Shaping a minibinder against a Nitrospirota response regulator

The target is a two-component system response regulator from an unclassified Nitrospirota bacterium, possibly just one domain of the protein.

Target sequence: MASDKDHSILIVDDEESICLLYQAELDDRGYSVRVQTDGTRAMEDIERFHPDLVILDIKMPGADGLEILDHIKSRFPDIDVILNSAYGSFRNEASARKADGYVIKSSDMTDLLKTIEKVLA

The starting minibinder has 89 residues: NNRYKFIKKLLKNMMKYFVELYFKAKEKEEEDGDGEVIKKVEENYKEFLEYFLEAYKLLKQEDNDNFPEIIKLLQKMAKILKEMEKLLQ

This is the structural model for those sequences.
Amino acid sequence: MASDKDHSILIVDDEESICLLYQAELDDRGYSVRVQTDGTRAMEDIERFHPDLVILDIKMPGADGLEILDHIKSRFPDIDVILNSAYGSFRNEASARKADGYVIKSSDMTDLLKTIEKVLA
Amino acid sequence: NNRYKFIKKLLKNMMKYFVELYFKAKEKEEEDGDGEVIKKVEENYKEFLEYFLEAYKLLKQEDNDNFPEIIKLLQKMAKILKEMEKLLQ
């Protein structure tokens, strides 16, 4: 779909290297990509930029991605959220099921890219 | 045009490899309880990312005059990757 080039994505993850890798790959695919490495400021960025999609880490210093997911769905229900976690154990938790997608964090973006396309379709 | 795509792909592959080595270093800390490897890797973390960002920015300008500087940045990134590999052996 031509709409992929119009979509905005916010990556919320305290590991800057992952953020920059993902940003570079998604930029090349035409997405408008912003990065937030401080999870405590995630809601501020969401309110300010109103992204179409948030790629959200669960475990961050000082912040819980599942709580951020709940806040996003409560306040901005039309923003899509993909959880991008190093841990598969959260996939079946009730709060994680509110997400539009769940992928295991990896330097290999195959699953994430497929999930992004599905969610934004 | 093909040169930019090739170097951009190389740059992203080097970042991908850096991420893989960084995760390996964190896994080693969890297994051994010894934080020396990850500590040394983290000393190069910010520097590697700065080289990546600068190289990527220069590539996006699509200015052939930038290639010598881009290559120099890639060489600095490669040196860091080699150091990380040695730490993880």

The site centres on a target helix. Hydrophobic I18, L20, L21 and A24 lie between E16 and S17 at one end and acidic E25, D27 and D28 at the other, with E15 and S107 in nearby loops. The binder meets this surface with its first two helices.

All structures and binding outcomes here are computational predictions, and none has been measured. Each variant makes a few swaps in the parent, the best binder so far, and is compared with it.

Q: Could V19I/Y56R give the binder a tighter hold on the target?

A: Yes, a tighter hold is predicted. On helix 1, isoleucine keeps valine's contacts with target S17, I18 and S107 and also reaches L21. On helix 2, arginine trades tyrosine's hydrogen bonds for a salt bridge to target D28. Either could help, and both carry forward.

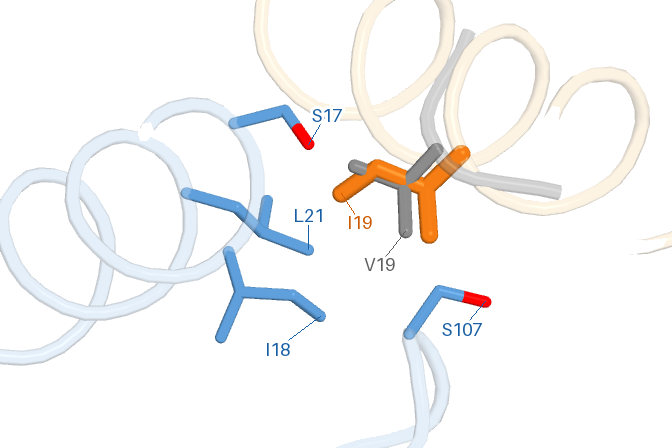
V19I beside target S17, I18, L21 and S107, with the old side chain gray, the new one orange and target residues blue. In every panel, a dashed line is a polar contact in that particular model; the description keeps to bonds found in a majority of the models.

Q: Gain, loss or no change from M15K/K16L?

A: A large predicted loss. Both original helix 1 residues touch target L21, but the variant cannot be placed reliably. Burying a charge at position 15 is a plausible cause.

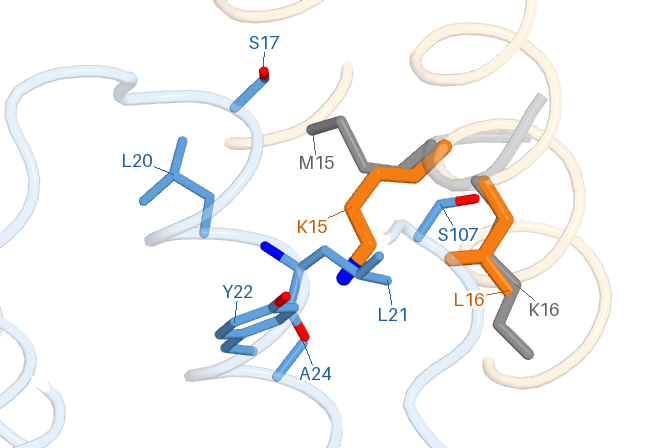
M15K/K16L laid onto the parent's pose, with target S17, L20, L21, Y22, A24 and S107.

Q: Does E20D/L53K damage binding to the target?

A: It doesn't; predicted binding improves. The shorter aspartate retains the hydrogen bond to target S107. On helix 2, lysine lies against target L20 as leucine does, while its charged tip pairs with E16. That dual role may explain the gain, and both swaps join the parent.

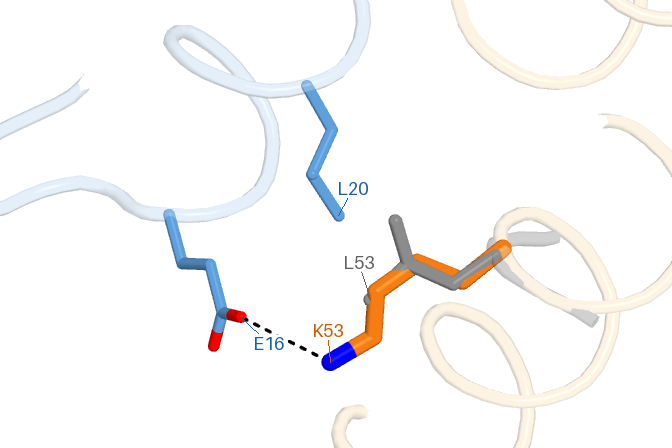
L53K with target E16 and L20.

Q: Briefly, what is the expected effect of K12E/Y45L on binding?

A: It is expected to diminish binding greatly. Position 12 on helix 1 loses its salt bridges to target E25 and D28, which probably repel glutamate. Position 45 on helix 2 loses its hydrogen bonds to target S17, and the binder shifts.

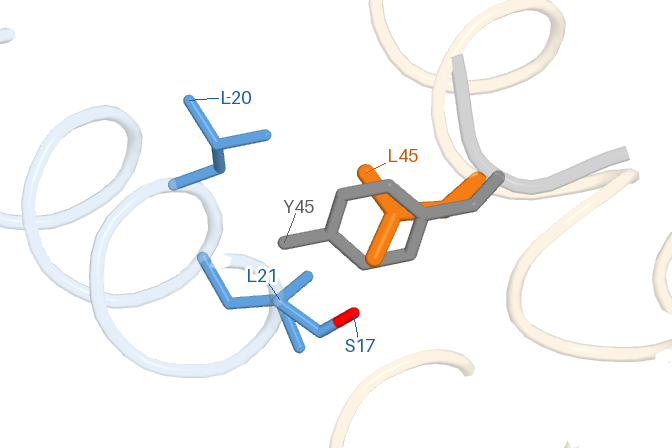
Y45L with target S17, L20 and L21, the parent laid onto the new pose.

Q: Does K8R/M15L/L59A do anything to binding at all?

A: Not really, it's predicted to be neutral. Arginine on helix 1 forms a salt bridge with target D28, leucine at 15 trades target S17 for L20, and position 59 makes no lasting contact. Losses elsewhere, including a hydrogen bond from binder Y45 to target S17, may offset any benefit. The parent stays.

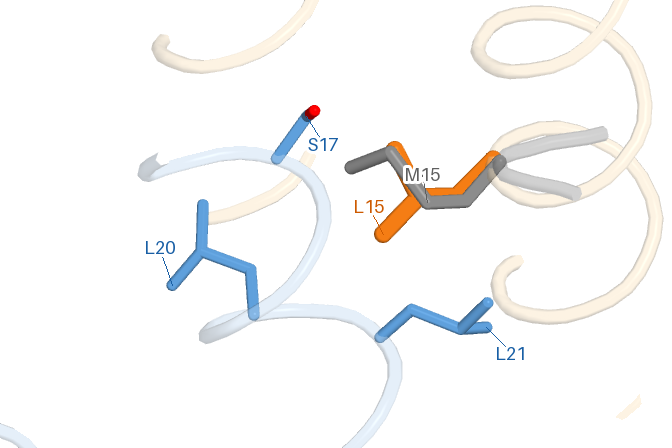
M15L with target S17, L20 and L21.

Q: Does K8R/K16A/F67I reduce how well the binder holds on?

A: No, the modelled hold is about the same. Arginine again pairs with target D28, while alanine only grazes target L21 and S107, where lysine rests in the parent. Position 67, on helix 3, is outside the interface. Binder K16 looks dispensable, but this variant is not kept.

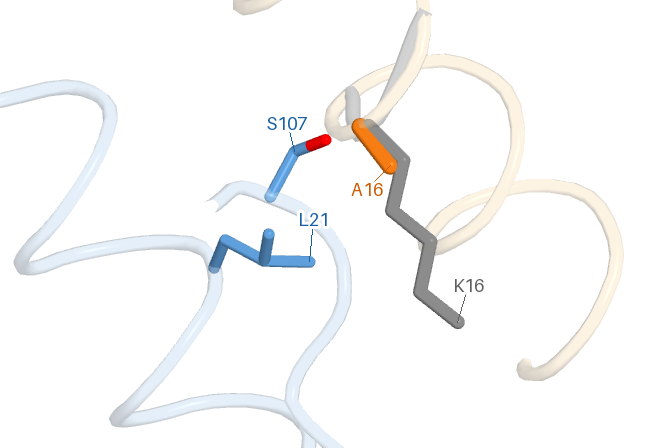
K16A with target L21 and S107.

Q: Could K8R/M15L alone give a tighter hold?

A: No, the predicted hold stays similar. Leucine again settles against target L20 and L21, but arginine only brushes D28, suggesting that its salt bridge is unreliable. The parent is unchanged.

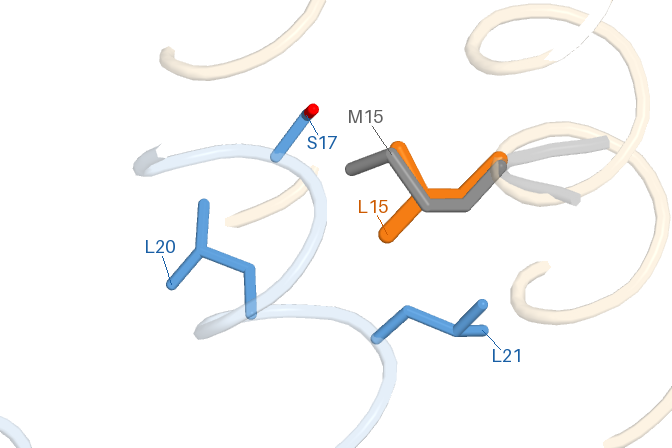
M15L beside target S17, L20 and L21.

Q: Gain, loss or no change from K9Q/M15L/K16A?

A: A predicted gain, making this the new parent. Leucine meets target L20 and L21, alanine touches L21, and position 9 has no stable contact before or after. M15L and K16A each appear in neutral variants above, so the benefit could come from combining them, from K9Q or from leaving binder K8 alone. The contacts don't settle which.

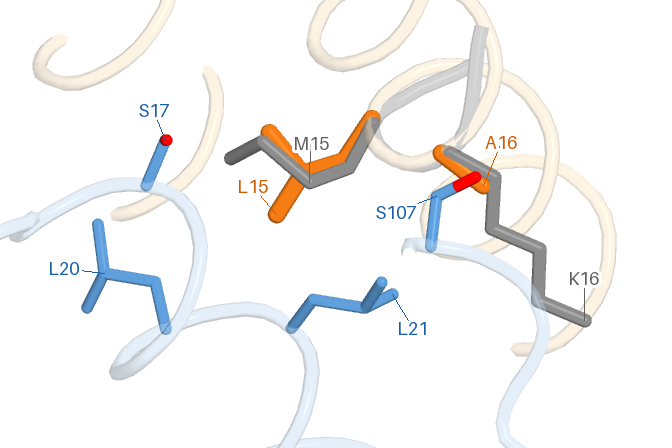
M15L/K16A with target S17, L20, L21 and S107.

Q: Does K12R/A16M damage binding?

A: It does; predicted binding suffers badly. Arginine keeps the salt bridges to target E25 and D28, and methionine keeps target L21 while adding S107. These contacts don't explain the drop, a reminder that touching more of the target need not help.

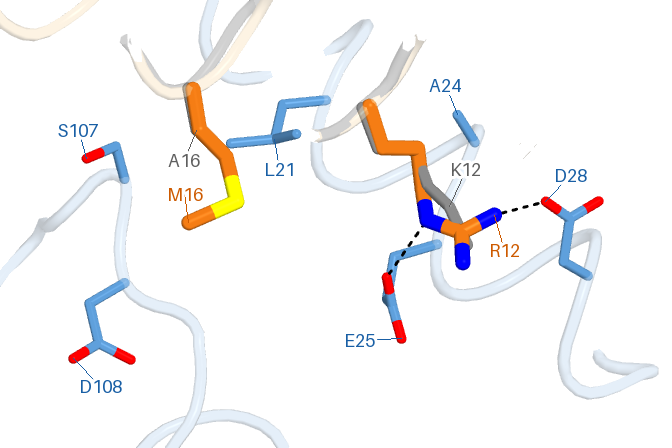
K12R/A16M with target L21, A24, E25, D28, S107 and D108.

Q: In short, what should we expect from L49F/K53R?

A: It is expected to diminish binding. Both helix 2 positions keep their partners, but binder F23 loses target E15 and I18, and binder Y45 loses its hydrogen bond to E15. The bulkier side chains may disturb the fit nearby.

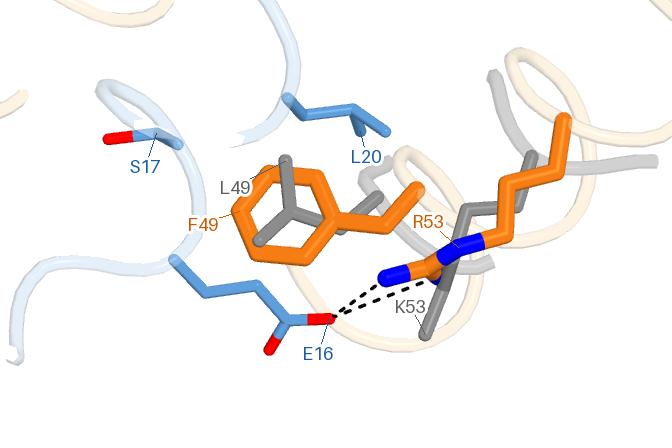
L49F/K53R with target E16, S17 and L20.

Q: Does L15H/F23N do anything to binding?

A: Yes, it sharply weakens predicted binding. Histidine gains a hydrogen bond to the backbone of target S17 but gives up L20. Further along helix 1, asparagine loses phenylalanine's contacts with target E15 and I18. The polar replacements seem poor compensation for the lost hydrophobic cover.

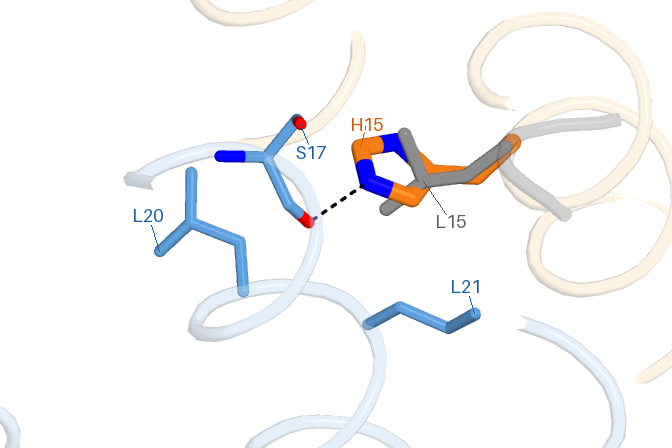
L15H with target S17, L20 and L21.

Q: Does A16L/F23Y reduce the binder's hold on the target?

A: Yes, the computed hold is reduced. Leucine touches target L21, as alanine already does. Tyrosine hydrogen-bonds to target E15 but leaves I18, while binder I19 and D20 both lose target S107. The new bond may simply replace the one binder Y45 no longer makes to E15.

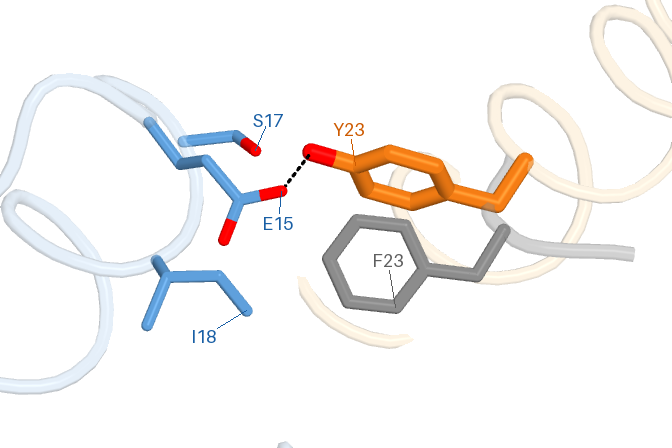
F23Y with target E15, S17 and I18.

Q: Could I19T/K53R tighten the hold?

A: No, a looser hold is predicted. Threonine hydrogen-bonds to target S17 but no longer reaches L21 or S107, while arginine preserves lysine's contacts. The smaller, more polar residue at 19 is a reasonable suspect, though K53R also appears in an earlier setback.

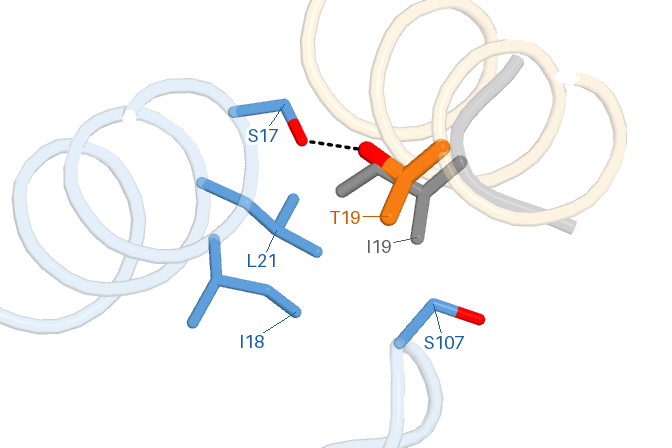
I19T with target S17, I18, L21 and S107.

Q: Gain, loss or no change from L15W/I19H?

A: A large predicted loss, with no trustworthy placement of the binder. In the parent, both aliphatic side chains lie against target L21. A bulky indole and a polar imidazole may not fit that shared space.

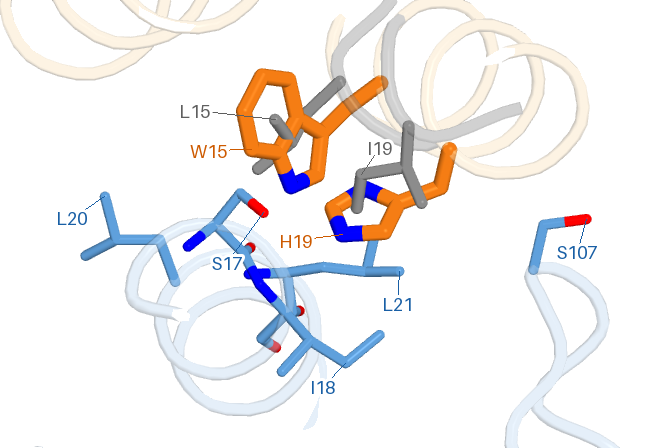
L15W/I19H with target S17, I18, L20, L21 and S107.

Q: Does K12L/I19V/F52W damage binding to the target?

A: It does; modelled binding suffers greatly. Leucine cannot make lysine's salt bridges to target E25 and D28, and valine falls short of L21. On helix 2, tryptophan touches target L20 and A24 just as phenylalanine does. The lost contacts probably matter, though no swap is isolated.

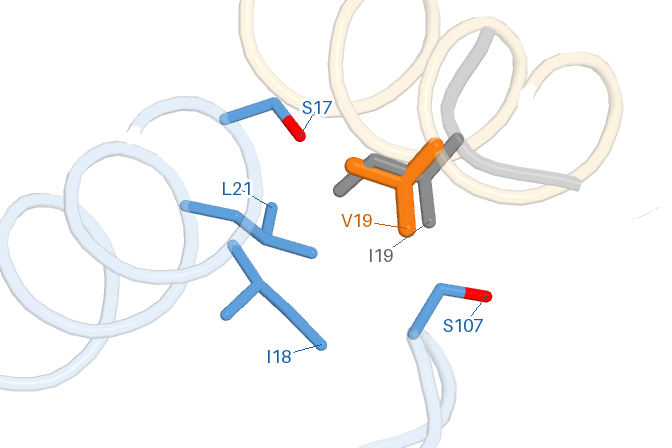
I19V with target S17, I18, L21 and S107.

Q: What is the expected effect of K12Y/I19D?

A: It is expected to diminish binding severely. Tyrosine retains target A24 but forfeits the salt bridges. Aspartate hydrogen-bonds to target S17, yet abandons I18 and L21 and brings a negative charge close to E15. Both swaps look poorly matched to this acidic site.

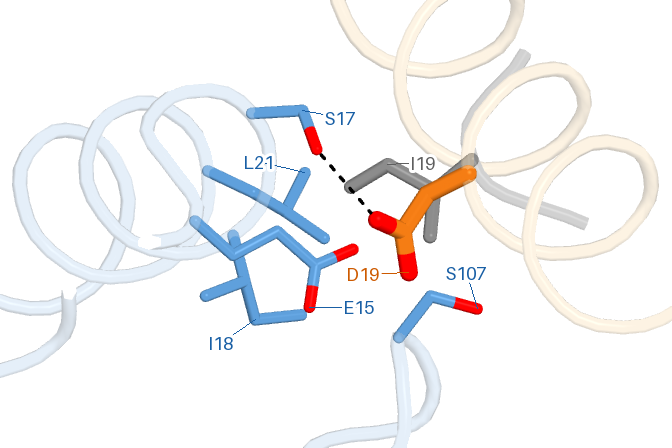
I19D with target E15, S17, I18, L21 and S107.

Q: Does Y22M/Y45F/R56E affect binding at all?

A: Yes, it is predicted to weaken it. Position 22 gives up only a faint contact with target E15. Without its hydroxyl, position 45 loses hold of target E15, E16 and S17, while glutamate at 56 breaks the salt bridge to target D28. Binder K60 also parts from target D27. These polar losses are the likely cost.

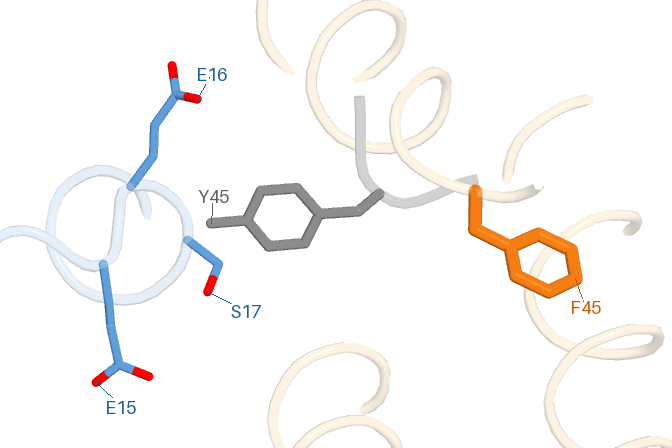
Y45F with target E15, E16 and S17.

Q: Does K12Y/I19V/Y45W reduce how well the binder holds on?

A: Yes, the predicted hold is much reduced. The salt bridges from position 12 vanish, and valine loses target I18 and L21. Tryptophan leans on target E16 and S17 without reproducing tyrosine's hydrogen bonds. Any of these could contribute.

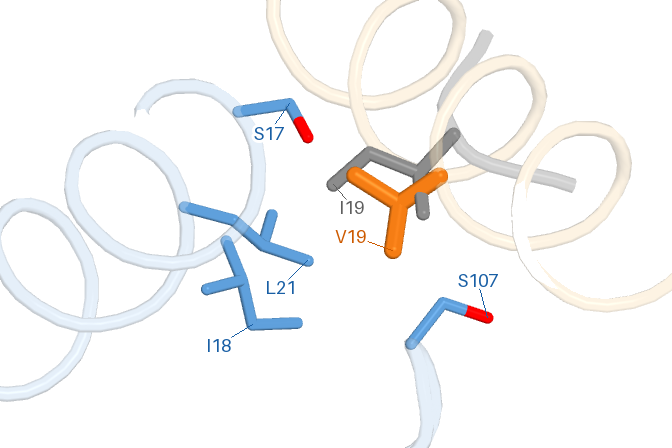
I19V beside target S17, I18, L21 and S107.

Q: Could L49Y/K60Y give the binder a tighter hold?

A: No, a far looser hold is predicted. Position 49 keeps its partners, while position 60 on helix 2 exchanges a salt bridge to target D27 for a hydrogen bond to D28. Binder F23 and Y45 both lose target E15, echoing the L49F variant and hinting that a ring at 49 fits poorly.

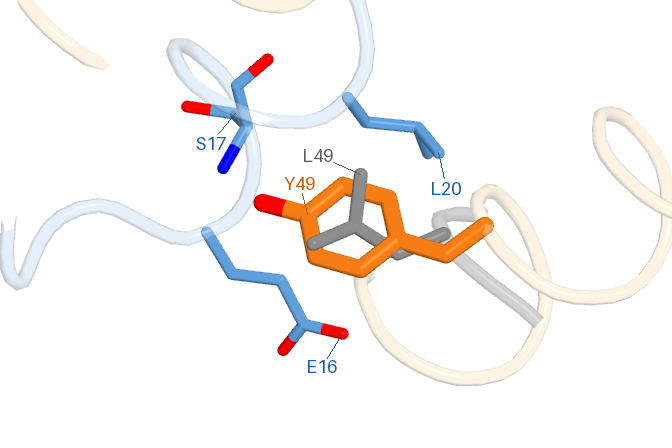
L49Y with target E16, S17 and L20.

The best design overall is the parent reached with K9Q/M15L/K16A. In full it carries K9Q/M15L/K16A/V19I/E20D/L53K/Y56R. Its interface is confidently modelled, and it is predicted to bind far better than the starting design.

Final sequence: NNRYKFIKQLLKNMLAYFIDLYFKAKEKEEEDGDGEVIKKVEENYKEFLEYFKEARKLLKQEDNDNFPEIIKLLQKMAKILKEMEKLLQ

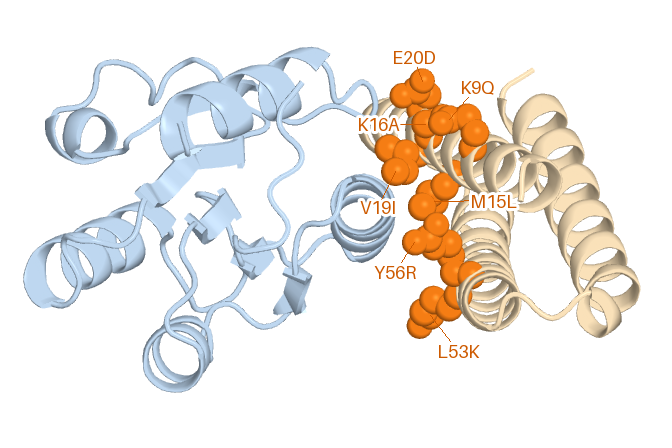
The final complex, with the target pale blue, the binder pale orange and side chains that differ from the start shown as orange spheres.

For this target, the predictions favor a hydrophobic centre of moderate-sized side chains. Binder L15, A16 and I19 gather around target L21, binder L49 and F52 cover target L20, and binder F23 joins I19 against target I18. Around that centre they favor positive charges facing the target's acids: binder K12 with target E25 and D28, K53 with E16, R56 with D28, and K60 with D27. Binder Y45 supplies hydrogen bonds to target E15 and the neighbouring backbone, and binder D20 reaches target S107.

Because the swaps come in groups, the warnings are inferences. The predictions disfavor polar or charged residues at binder positions 15 and 19, aromatic rings at 49, leucine or methionine at 16, and an acid at 56. They also favor keeping K12, F23, Y45 and K53, since even variants with close chemical relatives at those positions fare worse.